The binder covers a patch of a methylated-DNA--protein-cysteine methyltransferase from Verrucomicrobiota, made up of the end of a helix, the loop that follows it, and nearby parts of two other segments.

Target sequence: MDEVDFKSPLGTLHLTAGEKGIQSIRFTEKSTVEMAAVRIENPHLALLYEELRAYFAGHLTEFTCSVTPEGTDFQKRVWKQLTAIPFGRTKTYGQIAKEIDQPNSSRAVGGANNRNPIPIVIPCHRVVGASNALVGFASGLWRKQWMLEHEGVTLPLGE

Starting binder, a 65-residue minibinder: MKSYAENLAIIRSGDEDGAQALFEALYKEERKNGRLSPESSILQRALRKRFGPEFMNKMYRKAVR

The predicted pose of the binder on its target:
Amino acid sequence: MDEVDFKSPLGTLHLTAGEKGIQSIRFTEKSTVEMAAVRIENPHLALLYEELRAYFAGHLTEFTCSVTPEGTDFQKRVWKQLTAIPFGRTKTYGQIAKEIDQPNSSRAVGGANNRNPIPIVIPCHRVVGASNALVGFASGLWRKQWMLEHEGVTLPLGE
Amino acid sequence: MKSYAENLAIIRSGDEDGAQALFEALYKEERKNGRLSPESSILQRALRKRFGPEFMNKMYRKAVR
């Protein structure tokens, strides 16, 4: 398993990949090794690193790196559905539940959304509560708000 | 790169070749400087708003090739 850190406006991101694709993105508050000129040998990590740079620079709207998240079948169905939410758009937990043919599963969808091992690329930040409420993000609501504002989504905050 | 007013006119007109050229100039500026100037940032957001995320992705993929 290969890994690299990426400094971002959301803090340091710890990126991991295997031979088949990206396995995780984790937000860390620990100071990490800045670098030295780091050479990334895993091609999935190299692509993700460049796509994250372009995403945060406002150039990229769609990731093409391969993702290989581990989870239950239900979690994987939810995460796959999240990937269909375009840059700059949102869906509610209820809409996702309906789209996976389990319309009564909104709370379970929220749980799966919070357990997303590859945030940013699998866009769990694009799922909002009823009435576009900014709720639920395991890594802090400010990161969710930042990404939505970065993507041009205006949310009613403290309204 | 063309002036702010010229680039805004390109964006408003929907000129796809002009949009691609603007995108590439913005990409080069960001790569060189680590960030976009405030003026370039406004143009980038306007470009994305006018053409949408799918077209932005096409411009990106062409620029990085």

On the target, the helix presents E50, R53, A54 and A57, the loop runs from G58 through H59 to T64, and F87 and H150 lie alongside. The starting binder meets this surface with helices 2, 3 and 4. All structures and outcomes here are a model's predictions of binding, not measurements. Each mutant is compared with the parent sequence, the best design up to that point.

## Mutant 1

A19S/E30S/R48Q is predicted to strengthen binding. In binder helix 2, E30 forms a salt bridge with target R53 and a hydrogen bond with target H59. The smaller S30 gives up the salt bridge but hydrogen-bonds to both. In helix 3, Q48 lies against target F87 as the arginine did, and its backbone partners on the target shift from G58 and H150 to H150 and E151. Binder position 19 makes no lasting contact in either form.

Elsewhere, binder Y27 gains a hydrogen bond to target E50, and binder L36 and Q44 settle against target H59. Binder Q44 loses its bond to target A57, and binder R61 its bonds to target E51 and E62. Closer packing around the histidine may outweigh these losses, but no single substitution can be credited. All three pass into the new parent sequence.

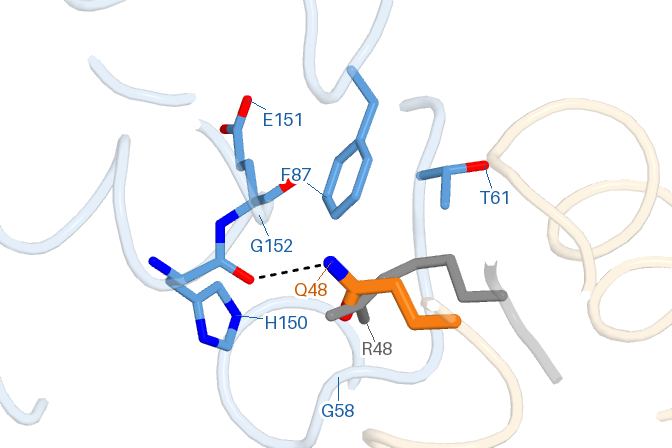
R48Q near target G58, F87, H150 and E151, with the old side chain gray, the new one orange and target residues blue. Throughout, dashed lines are the polar contacts of just the one model drawn; the text follows the consensus of the predictions, so the two can differ.

## Mutant 2

With Y27D/S30W/Q44H, computed binding goes down sharply. The model cannot place this binder with confidence, so any explanation is an inference from the parent's contacts. All three original side chains touch target H59. Aspartate at 27 replaces a ring with a negative charge near target E50, tryptophan may crowd the serine's site, and histidine at 44 lacks glutamine's flexible reach. The parent sequence stays.

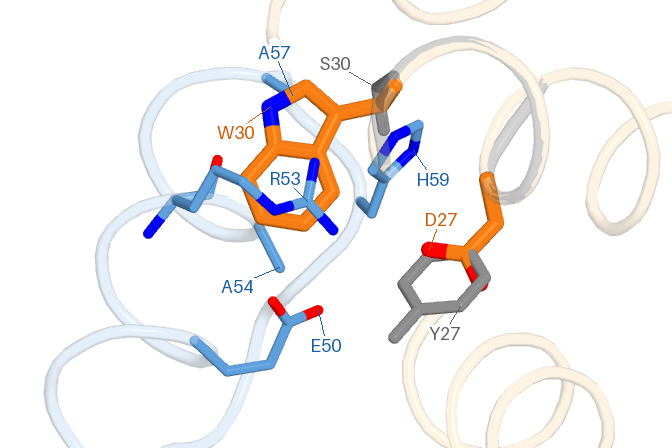
S30W and Y27D laid onto the parent's pose, near target E50, R53 and H59.

## Mutant 3

The predicted effect of S30E/Q44L is strongly negative, with no reliable binding arrangement. The amide of binder Q44 hydrogen-bonds to target H59 and the backbone of target G58, and leucine can do neither. Glutamate at 30 was accommodated in the starting design, so the loss of the amide is the likelier cause, though neither is tested alone.

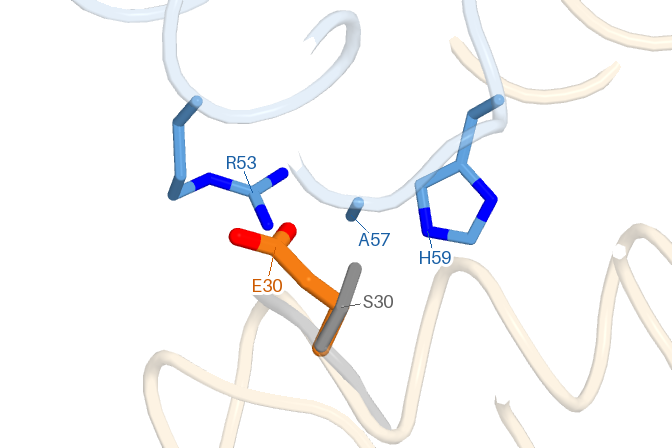
S30E superimposed on the parent's pose, beside target R53, A57 and H59.

## Mutant 4

A25E/S30E/Q44M is far inferior by the score, and its placement is uncertain. Binder A25, in helix 2, has no persistent contact to lose. Methionine at 44 is flexible like glutamine, but cannot reproduce its hydrogen bonds to the target loop. Glutamate also replaces binder S30, so two partners of target H59 change at once.

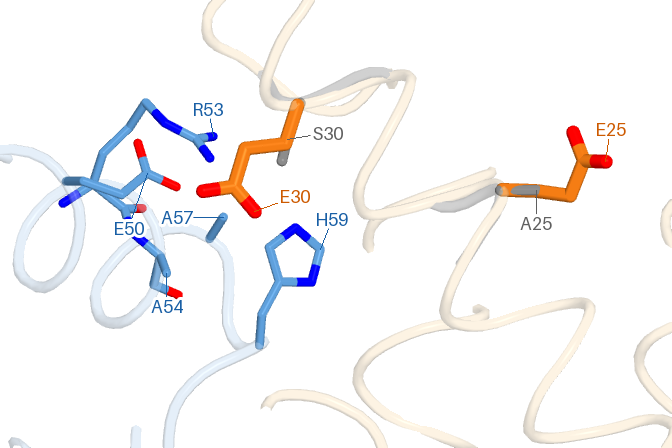
S30E and A25E on the parent's pose, with target E50, R53, A57 and H59.

## Mutant 5

F23T/Q48N/N57S is predicted to weaken binding greatly, leaving no dependable pose. Each of the binder's three contacting helices receives a smaller side chain. Threonine removes the ring that rests on target H59. Asparagine keeps the amide at 48 but may fall short of the backbone of target H150 and E151, and serine at 57 may not reach target E62.

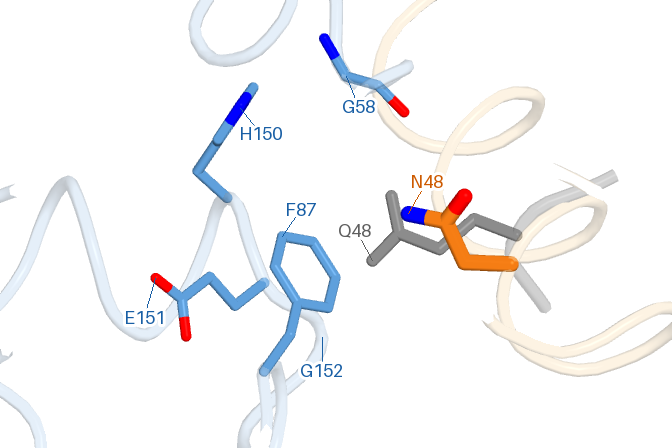
Q48N near target F87, H150 and E151.

## Mutant 6

Computed binding falls steeply for R31I/Q44N, which the model cannot dock convincingly. Binder R31 forms a salt bridge with target E50, and isoleucine has no charge to offer. Asparagine at 44 retains the amide on a side chain one carbon shorter. Hydrogen bonds depend on distance and angle, so that may matter, but the lost salt bridge could also explain the result.

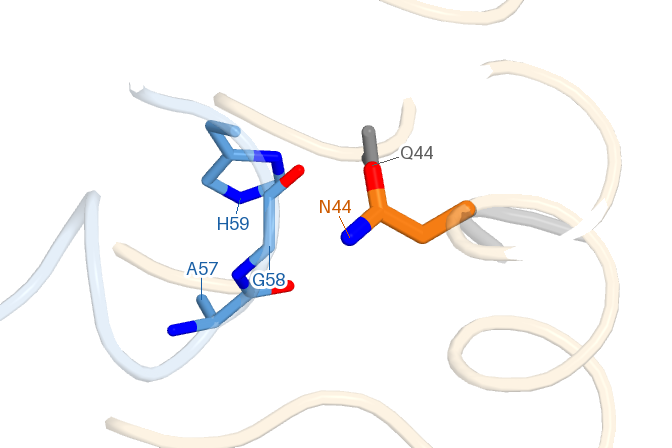
Q44N laid onto the parent's pose, next to target A57, G58 and H59.

## Mutant 7

For R45Q/Q48D/Y60F the predicted effect is strongly negative, and no clear pose emerges. Binder R45 and Q48 hydrogen-bond to the target backbone from E149 to E151. Aspartate at 48 cannot donate such bonds and brings a negative charge toward an acidic stretch. Phenylalanine at 60 keeps the ring that lies on target A54, H59 and L60, so it appears the mildest change.

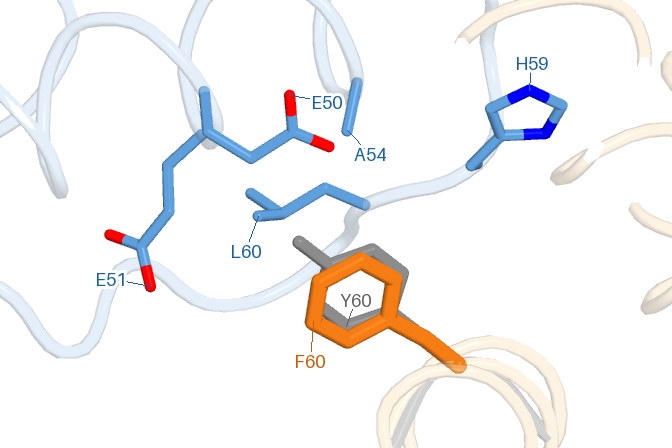
Y60F on the parent's pose, near target A54, H59 and L60.

## Mutant 8

Y27F/M56A scores as far inferior, without a trustworthy pose. Phenylalanine keeps the ring beside target H59 but lacks the hydroxyl with which binder Y27 bonds to target E50. In binder helix 4, alanine removes most of the methionine that leans on target T61. Either loss, or both together, may be responsible.

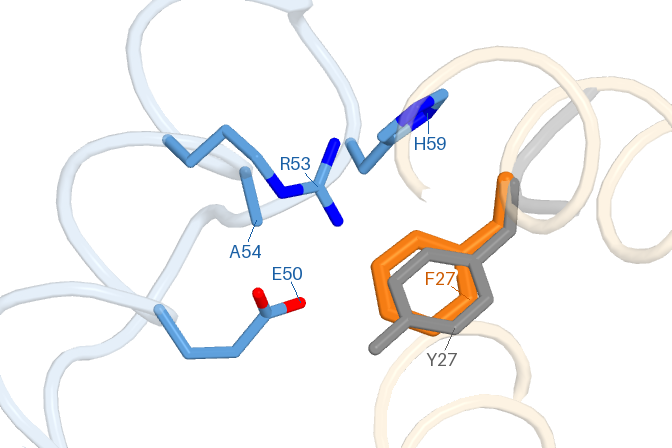
Y27F superimposed on the parent's pose, with target E50, R53 and H59.

## Mutant 9

R31Y/Q44L/N57R sends computed binding far down, and the binder's position is unresolved. Tyrosine at 31 cannot form the salt bridge with target E50, and leucine at 44 again removes the bonds to the target loop. Arginine at 57 could in principle pair with target E62, the asparagine's partner, but it does not rescue this combination.

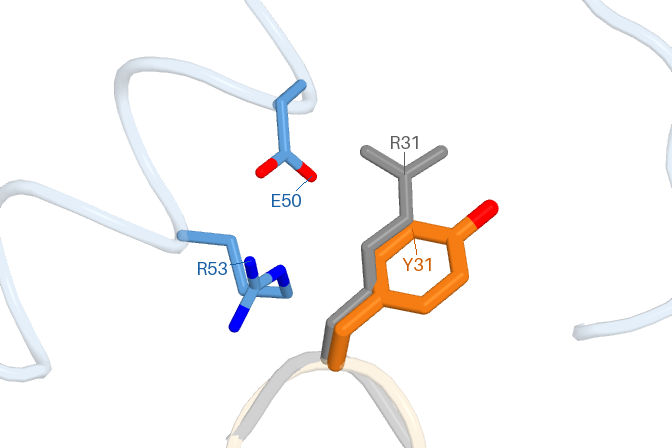
R31Y laid onto the parent's pose, beside target E50 and R53.

## Mutant 10

F23V/Q44M is predicted to weaken binding severely, with no credible pose. Binder F23 and Q44 both press against target H59. Valine offers much less surface than an aromatic ring, and methionine supplies bulk without an amide. Hydrophobic character alone does not seem sufficient around this histidine.

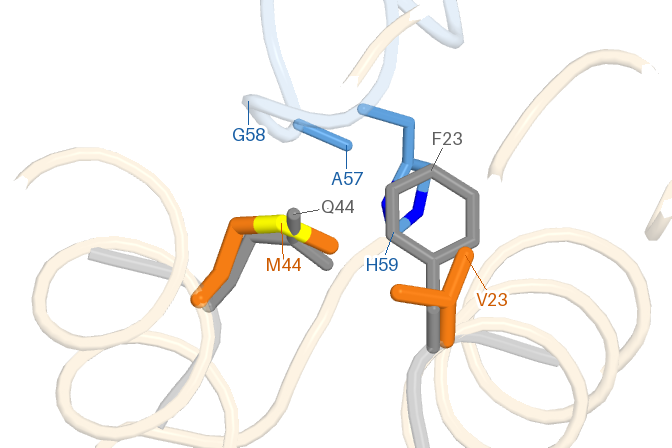
Q44M and F23V on the parent's pose, near target A57, G58 and H59.

## Mutant 11

The predicted effect of F23T/Y27H is large and negative, and the model finds no settled pose. These binder positions lie one turn apart on helix 2, and both rings touch target H59. Threonine removes one ring, while histidine shrinks the other and may not reach target E50. Binder Q44 is intact, so it cannot hold the predicted interface by itself.

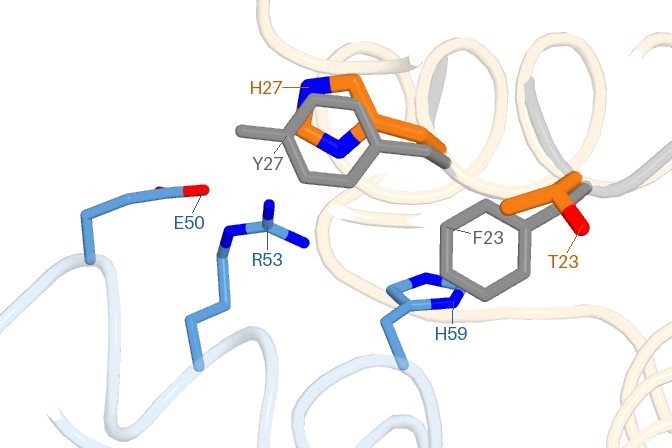
Y27H and F23T superimposed on the parent's pose, with target E50, R53 and H59.

## Mutant 12

L26E/S30K/Q48G is much inferior by the score, with an uncertain placement. Binder L26 only grazes target H59. Lysine at 30 puts a long, positive side chain near target R53, where the serine makes hydrogen bonds. Glycine at 48 removes the side chain that meets target F87, H150 and E151, and may also loosen binder helix 3.

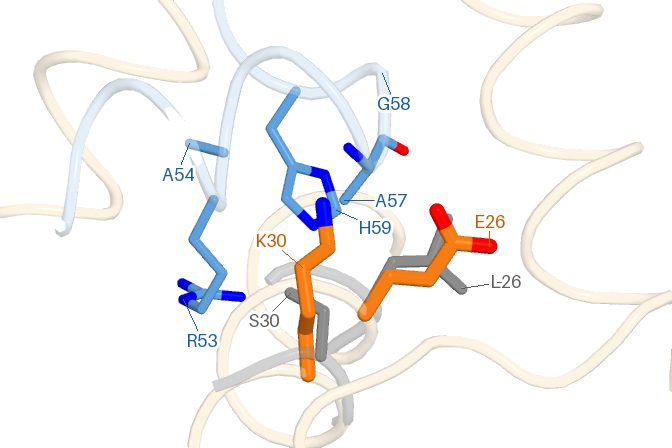
S30K and L26E laid onto the parent's pose, near target R53, A57 and H59.

## Mutant 13

With L26N/L36F/Q48M, computed binding drops a long way and no firm pose remains. Methionine at 48 could still lie on target F87, but it lacks the amide that bonds to the target backbone. Binder L36 reaches target H59 from a loop, where phenylalanine may fit poorly. Asparagine at 26 changes only a marginal contact, though it might disturb the binder's own packing.

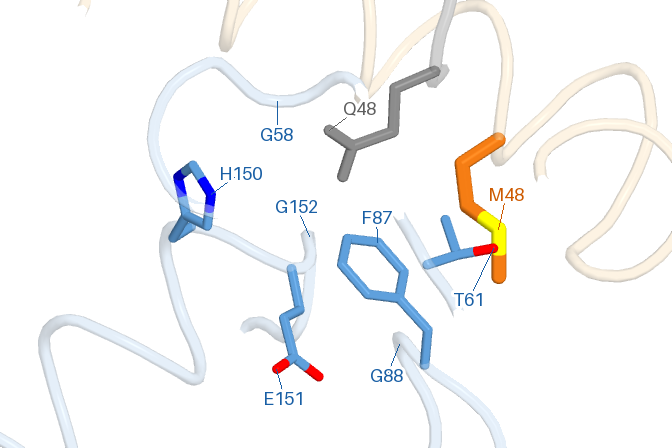
Q48M beside target F87, H150 and E151.

## Mutant 14

S30Y/R45N is predicted to weaken binding markedly, and the complex is poorly defined. Tyrosine keeps a hydroxyl at binder position 30 but carries it on a large ring, which may not fit beside target R53 and H59. Asparagine at 45 is probably too short to keep the arginine's bond to the backbone of target E149.

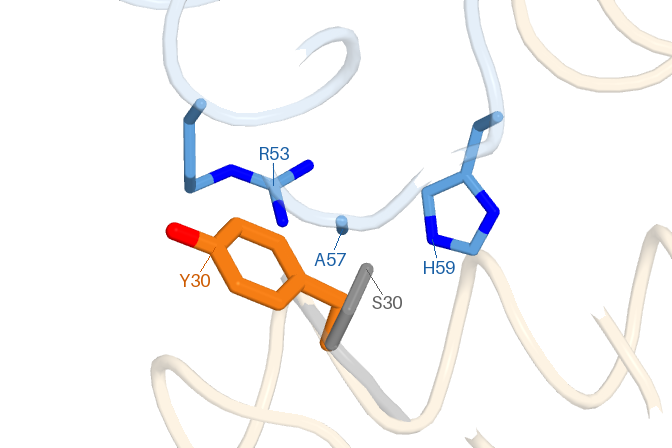
S30Y on the parent's pose, next to target R53, A57 and H59.

## Mutant 15

S30E/Q44M has a strongly negative predicted effect, again without a reliable pose. This is mutant 4 without A25E, so the pair is enough to cause that loss. Since the starting design accommodates E30, suspicion falls mainly on the missing hydrogen bonds from binder Q44 to target G58 and H59.

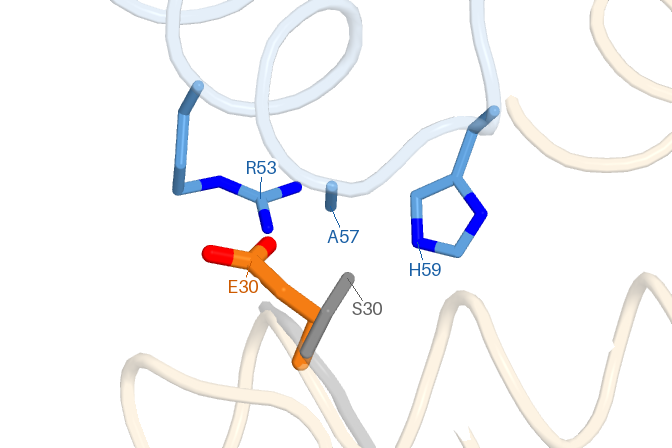
S30E superimposed on the parent's pose, with target R53, A57 and H59.

## Mutant 16

F23E/Y27L/Y60H is far inferior by the score and cannot be placed with assurance. It replaces all three aromatic binder residues around target H59. Glutamate puts a charge where a ring packed, leucine cannot hydrogen-bond to target E50, and histidine offers less surface to target A54 and L60.

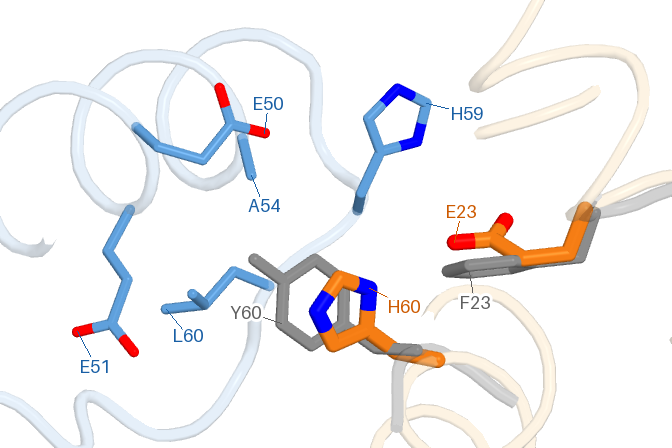
Y60H and F23E laid onto the parent's pose, near target A54, H59 and L60.

## Mutant 17

A25E/S41Q is predicted to strengthen binding greatly. Neither binder position, 25 in helix 2 or 41 in helix 3, touches the target consistently before or after, so the contacts do not explain the gain. The substitutions might stabilize the binder's helices, but that is conjecture, and their separate effects are unknown. Both are kept.

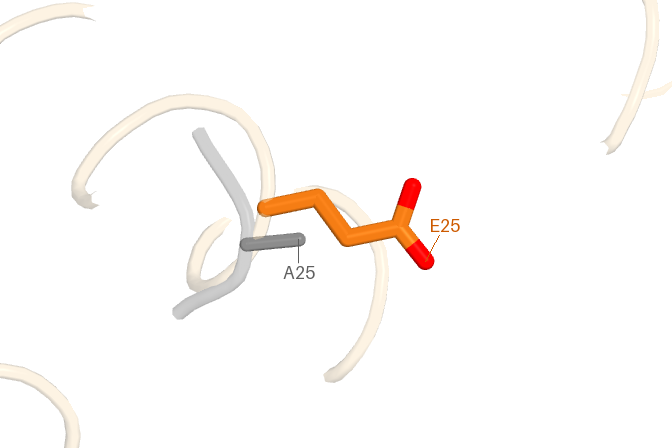
A25E, with no target residue close enough to be drawn.

## The resulting design

Mutant 17 is the best design overall. It carries A19S/A25E/E30S/S41Q/R48Q, has a confidently modelled interface, and is far superior to the start by the score.

Final binder: MKSYAENLAIIRSGDEDGSQALFEELYKESRKNGRLSPESQILQRALQKRFGPEFMNKMYRKAVR

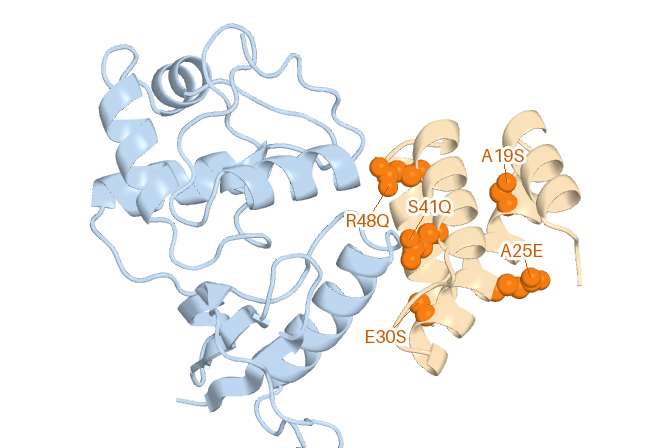
The final complex, with the target pale blue, the binder pale orange and the side chains that differ from the start as orange spheres.

## What this target wants

The predictions favor a binder that surrounds target H59. Aromatic rings at binder positions 23, 27 and 60 and a leucine at 36 pack against it, while a small serine at 30 and a glutamine at 44 hydrogen-bond to it. That glutamine also bonds to the backbone of target G58.

Around this center, the favored binder meets target E50 with the hydroxyl of Y27 and the positive charge of R31. Binder Q48 lies on target F87 and bonds to the backbone of target H150 and E151. In binder helix 4, P53 rests on target T61 and F87, and N57 bonds to target E62.

The predictions disfavor combinations that shrink the aromatic residues, put large rings or lysine at 30, remove the charge at 31, or trade the glutamines at 44 and 48 for shorter or nonpolar side chains. Because every mutant changes several positions, these are patterns and not isolated effects. The models favor preserving this set of contacts and seeking further gains at positions away from the target surface.